Fitting a minibinder to ribosomal RNA large subunit methyltransferase H

A protein surface that mixes nonpolar side chains with charged and polar groups poses a chemical problem: a binder has to displace water from it, match its shape, and make up for the hydrogen bonds that the water provided. The site in this study was such a surface, formed by helices and loops of ribosomal RNA large subunit methyltransferase H from Bacteroidota. The binder was a helical miniprotein of 65 residues.

Target sequence: MRITLLYTGKTKKDFVKEGIQTYSERISRYIPFKIVEIPDPKYAGKQSEAVMKEKEAELILKYLSKDDLVVILDARGRMISSEQFAEYIEEKAVSSTRHLIFIIGGAYGFNDRIYNRADDIISLSKMTFSHQITRIVFLEQLYRAFSIIRGEPYHHG

Starting binder sequence: SREEELREQLRRLFALLGPDIAEELIRRFGFSPEELASIVFQARIARNAFGMTPEQVLEMFRESR

Structure prediction before any mutation:
Amino acid sequence: MRITLLYTGKTKKDFVKEGIQTYSERISRYIPFKIVEIPDPKYAGKQSEAVMKEKEAELILKYLSKDDLVVILDARGRMISSEQFAEYIEEKAVSSTRHLIFIIGGAYGFNDRIYNRADDIISLSKMTFSHQITRIVFLEQLYRAFSIIRGEPYHHG
Amino acid sequence: SREEELREQLRRLFALLGPDIAEELIRRFGFSPEELASIVFQARIARNAFGMTPEQVLEMFRESR
Repeated sequence: MRITLLYTGKTKKDFVKEGIQTYSERISRYIPFKIVEIPDPKYAGKQSEAVMKEKEAELILKYLSKDDLVVILDARGRMISSEQFAEYIEEKAVSSTRHLIFIIGGAYGFNDRIYNRADDIISLSKMTFSHQITRIVFLEQLYRAFSIIRGEPYHHG
Repeated sequence: SREEELREQLRRLFALLGPDIAEELIRRFGFSPEELASIVFQARIARNAFGMTPEQVLEMFRESR
């Protein structure tokens, strides 16, 4: 199995970029892992939220293959613990999943096309604050999940 | 109790970020136990896992949506 984290919008802050790289390297020691950053759609003026969601959905869907297992991170998803996330990753690994894709939305969130494509919806936090902090939370929680699976020292409870 | 949980989350937030940054986040996002617990969870990851300063944590939260 290989894992991809896909999100829309570039990481702008250097201290965030460094942290993303560090955790990507740590995760890659356990499993084939990559990050896909989809640039925000360009526009000439103000666009409605619905139009921006549709443009973002088109960019996301172009990346996806029919056989990908697609999991979106959304506050409306079922809330899972670090231990439950570890169990989730392990279950997908043994169930012949070839490519597991996690998607973090942009500032506008997802439209119905993305929700209809998703095979699952999960939440790592009850509150959605910022898409950039959601990225670092996901990376830390994914690394923690592998530490739990392997019985290695990292997780604190 | 809800009051004990609120006090505990406030204590953790102030320990992670110091009074100035913690007060700014409370003012921006509110004072419910659920909101504070979520802020504390995410701030702990930013501080402890990613080595961010309290000021950098504030920058991460200032980006809405």

All structures and binding outcomes here were predicted by computer, and none was measured. Each design was made from the baseline, meaning the best binder up to that point, and compared with it. Mutations were always in the binder.

Design 1. F41M replaced Phe41, which lay in binder helix 3 against target Gln141. Introducing it was predicted to lower binding, so the starting design remained the baseline. Met41 still reached Gln141, but contacts shifted elsewhere: binder Ser38 traded its packing on target Met127 and Phe129 for a hydrogen bond to the Met127 backbone, binder Gln42 lost its hydrogen bond to target Ser125, and binder Glu59 gained a salt bridge to target Lys13. A flexible chain may have seated the helix less well than a broad ring.

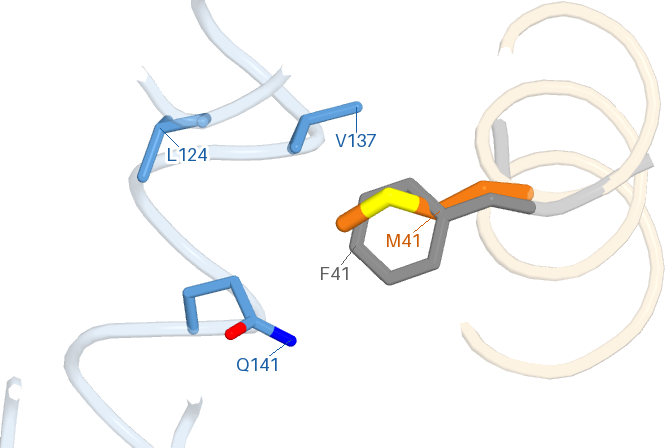
F41M beside target Leu124, Val137 and Gln141, with the old side chain in gray, the new one in orange and the target residues in blue. The close-ups each come from a single predicted structure, whose polar contacts are dashed; the description keeps to bonds found in a majority of the models.

Design 2. M52F altered a binder loop, where Met52 rested on target Phe15 and Ile136. The resulting binder was predicted to be tighter than the baseline and took its place. Phe52 kept the same partners, while binder Glu63 stopped packing against target Gln132. The contacts alone did not explain the gain, though a rigid ring may have covered this nonpolar patch with less loss of freedom.

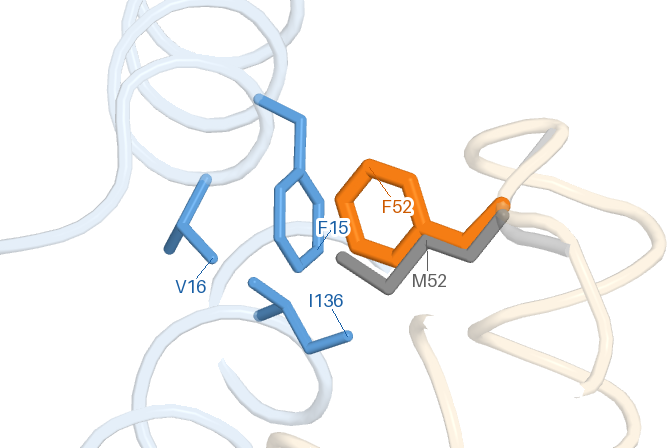
M52F with target Phe15, Val16 and Ile136.

Design 3. E5R reversed the charge of Glu5 in helix 1, which had no lasting contact with the target. The prediction was neutral for binding, and the mutation was not kept. Arg5 also stayed clear of the target, which probably explained the indifference. A new hydrogen bond from binder Ser64 to the backbone of target Phe129 brought no evident benefit.

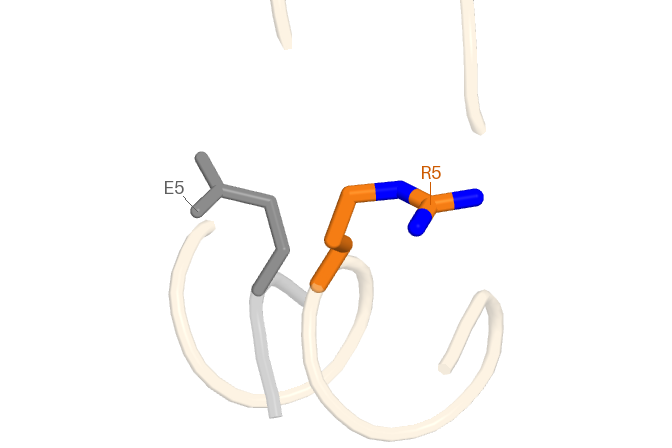
E5R, with no target residue near enough to be drawn.

Design 4. F50Y added a hydroxyl group to Phe50, whose ring sat against target Gly19, Tyr23 and Ile136. Once it was in the sequence, the computed affinity was far lower, and Phe50 was retained. The variant could not be placed reliably on the target, so its contacts were unknown. Glycine leaves a hollow on a helix, and the one at Gly19 plausibly fitted a phenyl ring while offering a hydroxyl neither room nor a partner.

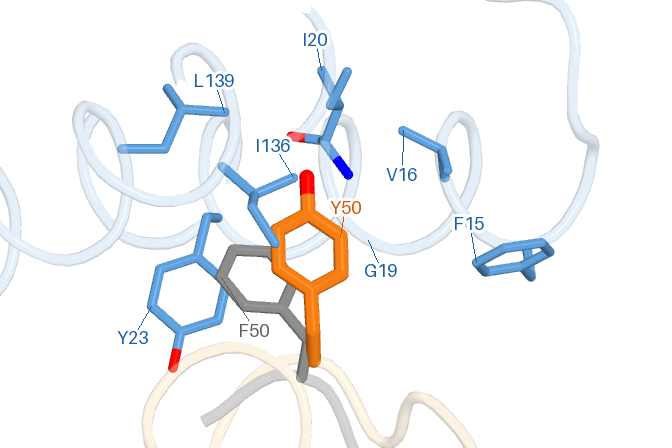
F50Y laid onto the baseline pose, among target residues including Gly19, Ile20, Tyr23 and Ile136.

Design 5. S64G removed the side chain of Ser64, a loop residue lying against target Phe129 and Ser130. With glycine in place, predicted binding was about the same, and the baseline stood. Gly64 only grazed those residues, suggesting that the serine's packing had contributed little.

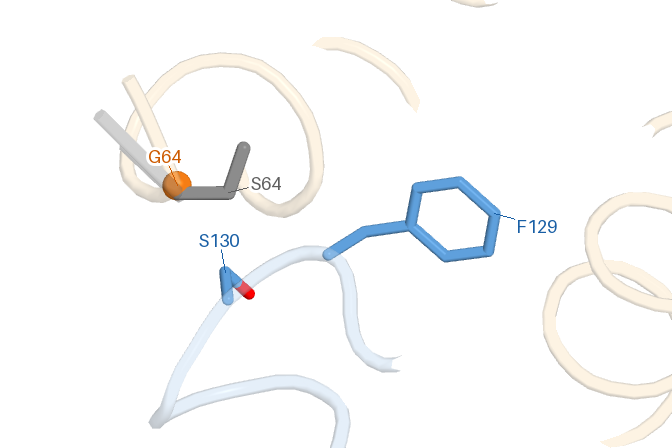
S64G beside target Phe129 and Ser130.

Design 6. I39V/R44K/Q56F changed Ile39, Arg44 and Gln56, which touched target Phe129, Gly157 and Phe15, respectively. The computed effect on binding was a large reduction, and the set was discarded. No dependable model of the complex emerged. Trimming a side chain, exchanging a cationic group and adding a bulky ring could each have disturbed the fit, and this design could not distinguish among them.

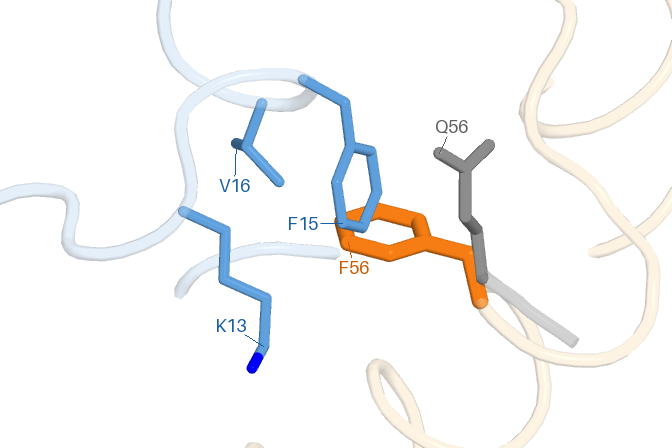
Q56F laid onto the baseline pose, near target Lys13, Phe15 and Val16.

Design 7. I39V, now alone, shortened the side chain of Ile39 where it met target Phe129. Introducing it was predicted to leave binding intact, and the baseline was unchanged. Val39 still touched Phe129, although binder Glu63 lost a hydrogen bond to target Gln132. The loss in design 6 therefore probably arose from R44K, Q56F or the mutations acting together.

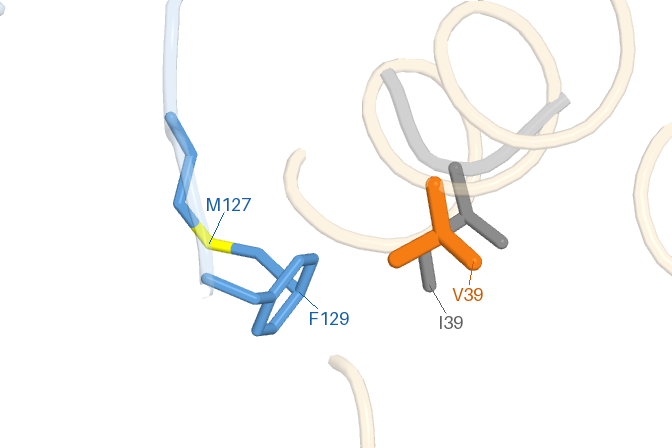
I39V with target Met127 and Phe129.

Design 8. F29I/R44L/E63R replaced Phe29, which leaned on target Phe129; Arg44, which touched target Gly157; and Glu63, which formed a salt bridge with target Lys13 and a hydrogen bond with target Gln132. This binder was predicted to be far looser than the baseline and was set aside. Its position on the target was uncertain. Arg63 might have repelled Lys13, but the loss of the Phe29 ring or the Arg44 charge could have mattered as much.

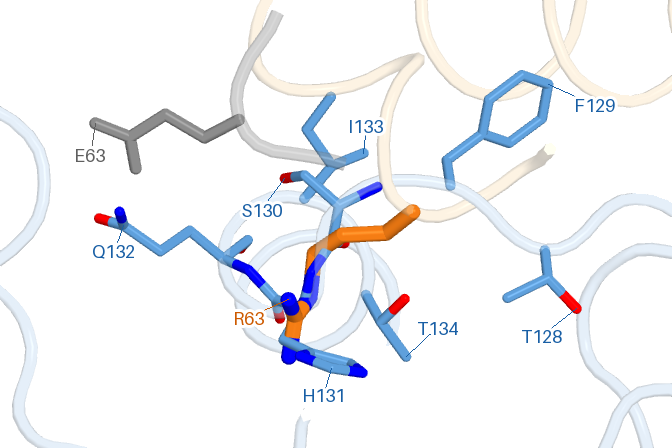
E63R laid onto the baseline pose, beside the target segment from Thr128 to Thr134.

Design 9. A46N put an amide in place of the methyl group of Ala46, which only brushed target Ile136. The prediction marked it as a heavy loss for binding, so it was not adopted. No trustworthy bound arrangement was found. Because this position faced nonpolar surface, the amide would probably have shed its water without gaining hydrogen bonds in return.

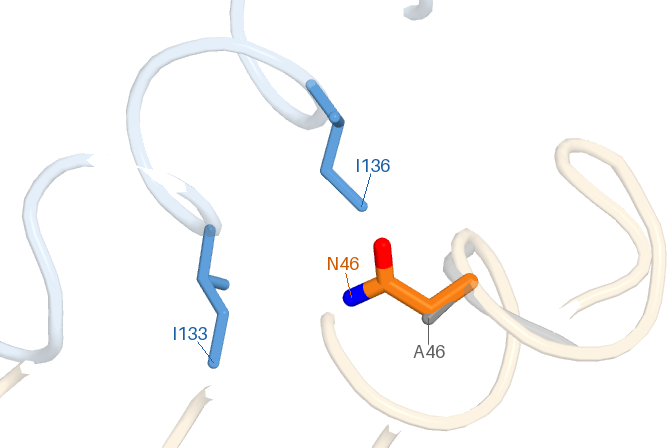
A46N laid onto the baseline pose, facing target Ile133 and Ile136.

Design 10. M60W enlarged Met60 in helix 4, which nestled among target Phe15, Val16, Gln132, Ile133 and Ile136 and made a backbone hydrogen bond to target Ser130. Once tryptophan was present, the expected affinity was much lower, and the baseline was kept. Trp60 retained only the contacts with the isoleucines. New contacts appeared elsewhere, including binder Phe31 with target Phe129, but binder Gln42 lost its hold on target Ser125 and Val137. The indole was probably too large for the space and displaced the binder.

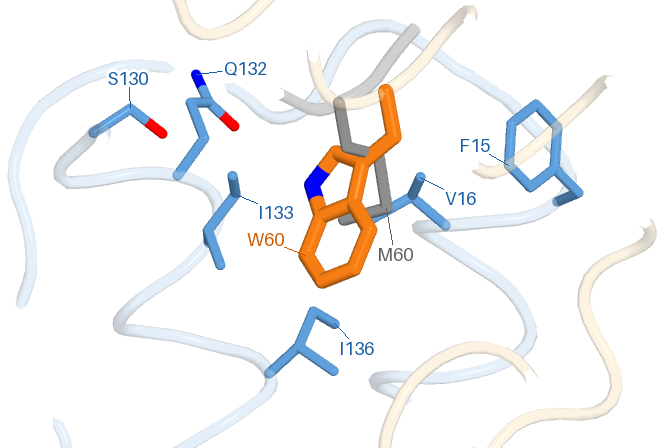
M60W among target Phe15, Val16, Ser130, Gln132, Ile133 and Ile136.

Design 11. F29W/E35R/F50Y changed Phe29, next to target Phe129; Glu35, next to target Met127; and Phe50, next to target Gly19, Tyr23 and Ile136. With these in place, modelled binding was far weaker, and none was carried forward. The complex could not be modelled with confidence. F50Y alone had done comparable harm in design 4, so nothing could be concluded about its companions.

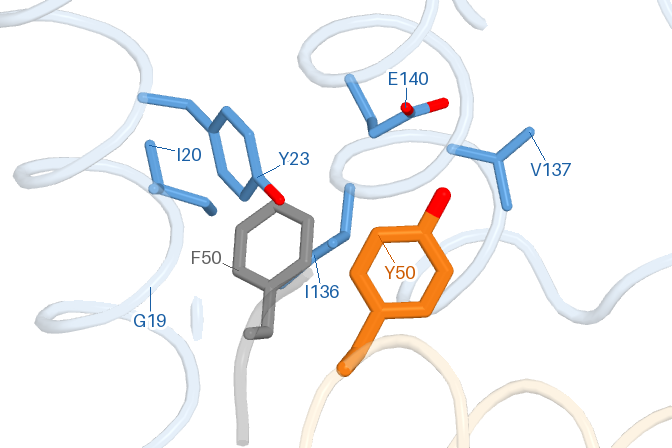
F50Y with target Gly19, Ile20, Tyr23, Ile136, Val137 and Glu140.

Design 12. F41L/I45L/E63W replaced Phe41, which touched target Gln141; Ile45, which touched target Val137 and Glu140; and Glu63, the partner of target Lys13 and Gln132. Judged against the baseline, the predicted effect was a sharp reduction in binding, and the set was dropped. There was no reliable structure to inspect. Reshaped packing along helix 3 and removal of the salt bridge were both possible causes.

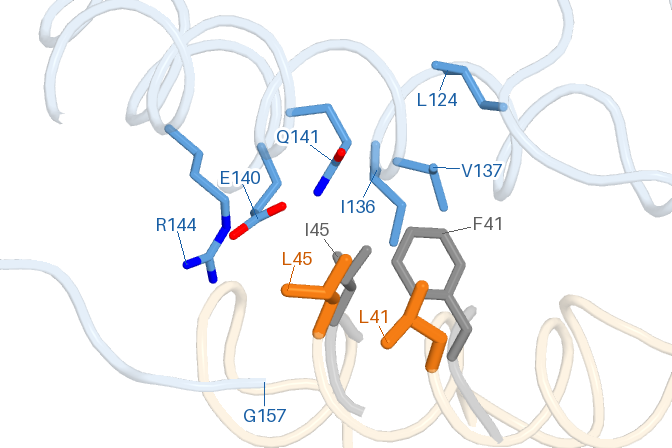
I45L and F41L laid onto the baseline pose, near target residues including Leu124, Val137, Glu140 and Gln141.

Design 13. E35V substituted a small branched side chain for Glu35, which lay against target Met127. It was a winner in the binding prediction and joined M52F in the baseline. Val35 touched the same methionine, and no other contact changed. The likely reason was chemical: a nonpolar thioether suits a hydrocarbon neighbour better than a carboxylate, which is costly to withdraw from water.

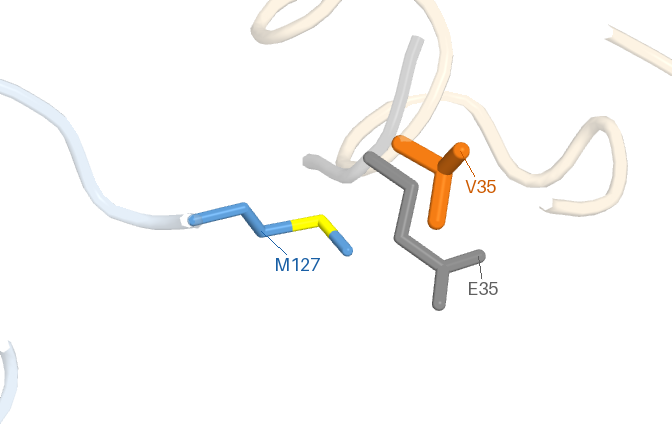
E35V beside target Met127.

Design 14. F41W enlarged the ring of Phe41, which in this baseline contacted target Ser125, Val137 and Gln141. Once the mutation was made, computed affinity was essentially unchanged, and the baseline kept Phe41. Trp41 preserved those contacts and also reached target Leu124. Taken with design 1, this suggested that the position suited an aromatic ring but gained little from a larger one.

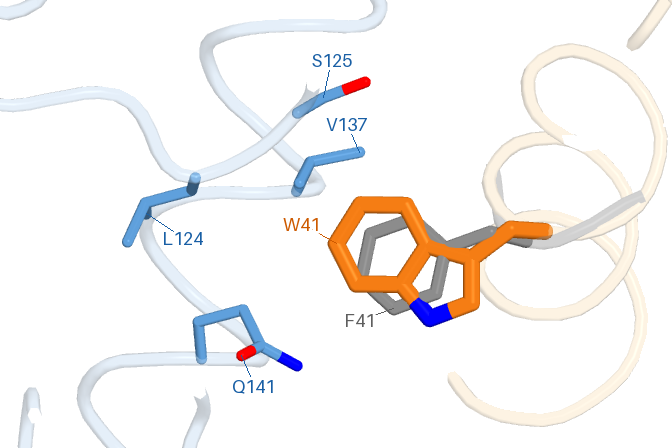
F41W with target Leu124, Ser125, Val137 and Gln141.

Design 15. F41W/A46M/M60L combined the same ring enlargement with changes to Ala46, just within reach of target Ile136, and Met60, among target Phe15, Val16, Gln132, Ile133 and Ile136. With all three in place, predicted binding was stronger, and this design became the baseline. Trp41 kept the phenylalanine's partners, and Met46 packed against target Ile133 and Ile136. Leu60 gave up Ile136, gained target Lys13 and kept its backbone hydrogen bond to target Ser130, while binder Glu59 came to touch target Phe15. Since F41W alone had been neutral, the gain may have come from Met46 filling space beside a more compact Leu60, but neither mutation was tested separately.

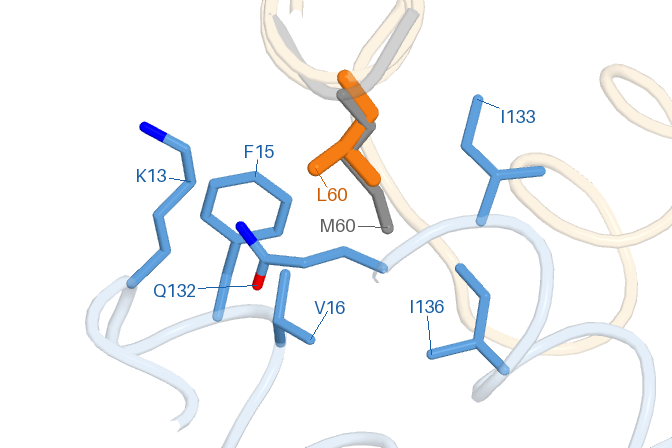
M60L among target Lys13, Phe15, Val16, Gln132, Ile133 and Ile136.

Design 16. M46Y put a phenol in place of Met46, which lay across target Ile133 and Ile136. In the binding prediction it lost by a wide margin, so Met46 stayed. Tyr46 touched the same isoleucines, but binder Gln42 came away from target Ile133 and Val137, and binder Ile45 from Val137. The rigid ring probably propped helix 3 off the surface, and its hydroxyl, like the amide in design 9, may have been ill suited to these surroundings.

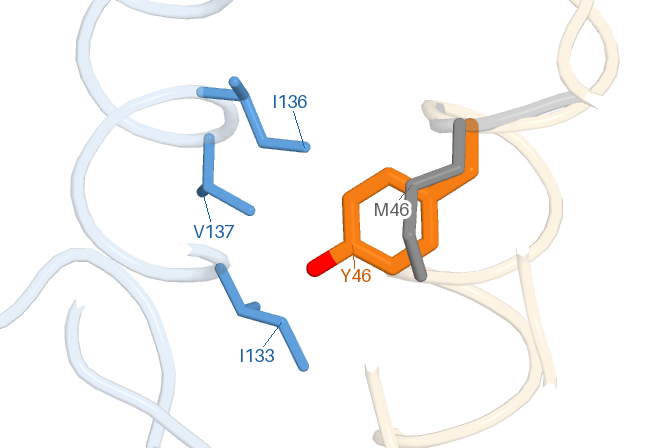
M46Y with target Ile133, Ile136 and Val137.

Design 17. S38A removed the hydroxyl of Ser38, which hydrogen-bonded to target Ser125 and rested on target Met127 and Phe129. Introducing it was expected to leave binding intact, and the baseline stood. Ala38 kept the packing without the hydrogen bond, and binder Ala49 lost touch with target His156. The bond was perhaps worth little more than one to water.

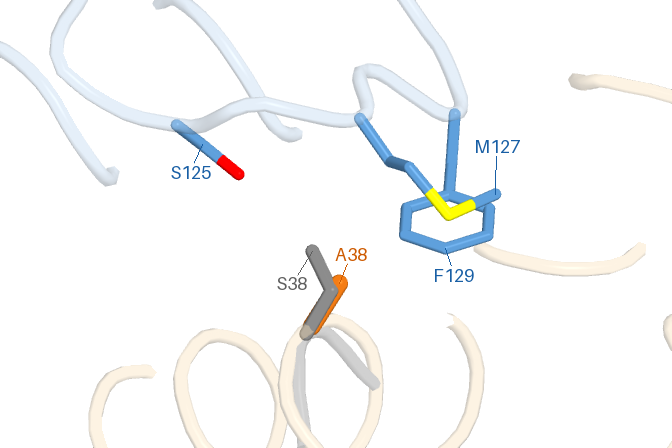
S38A beside target Ser125, Met127 and Phe129.

Design 18. E63D shortened Glu63, which packed against target Lys13, formed a salt bridge with it and hydrogen-bonded to target Gln132. The computed effect on binding was neutral, and Glu63 was retained. Asp63 lost the packing but kept the polar interactions, so a carboxylate apparently served at either length.

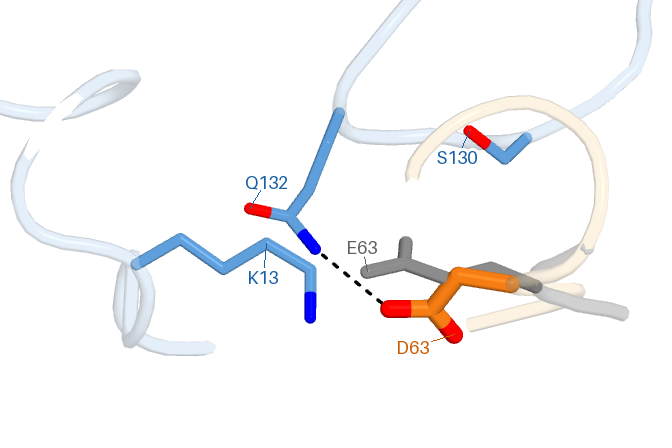
E63D with target Lys13, Ser130 and Gln132.

The best binder overall was design 15, which carried E35V/F41W/A46M/M52F/M60L. It was predicted to bind far better than the starting design, and its interface was modelled with confidence.

Final binder sequence: SREEELREQLRRLFALLGPDIAEELIRRFGFSPEVLASIVWQARIMRNAFGFTPEQVLELFRESR

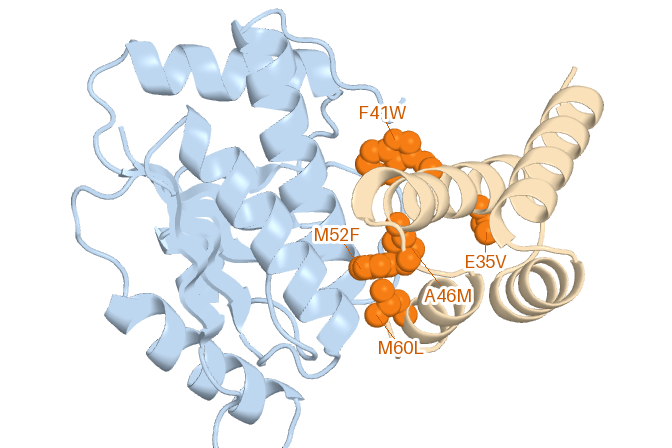
The whole final complex, with the target in pale blue, the binder in pale orange and the side chains that differ from the start as orange spheres.

For this target, the predictions favored closely fitted nonpolar side chains over the patch formed by its Phe15, Val16, Ile133 and Ile136. The binder supplied these as Phe52 and as Met46 with Leu60, a pair introduced together with Trp41. The predictions also favored a plain phenyl ring at binder position 50 against target Gly19 and Tyr23, either phenylalanine or tryptophan at 41 near target Gln141, and valine over glutamate at 35 beside target Met127.

Around these, binder Phe29, Ile39 and Phe61 gathered on target Phe129, binder Ile45 covered target Val137, and binder Gln42 hydrogen-bonded to target Ser125 and the Met127 backbone. Of this group only Ile39 was varied alone, and valine served equally well. Either acidic residue at binder position 63 paired with target Lys13, while positions 5, 38 and 64 tolerated the mutations tried.

The predictions weighed most clearly against polar groups or excess bulk in the centre of the interface: tyrosine at binder position 50, asparagine or tyrosine at 46, and tryptophan at 60. Methionine at 41 was also disfavored, though less severely.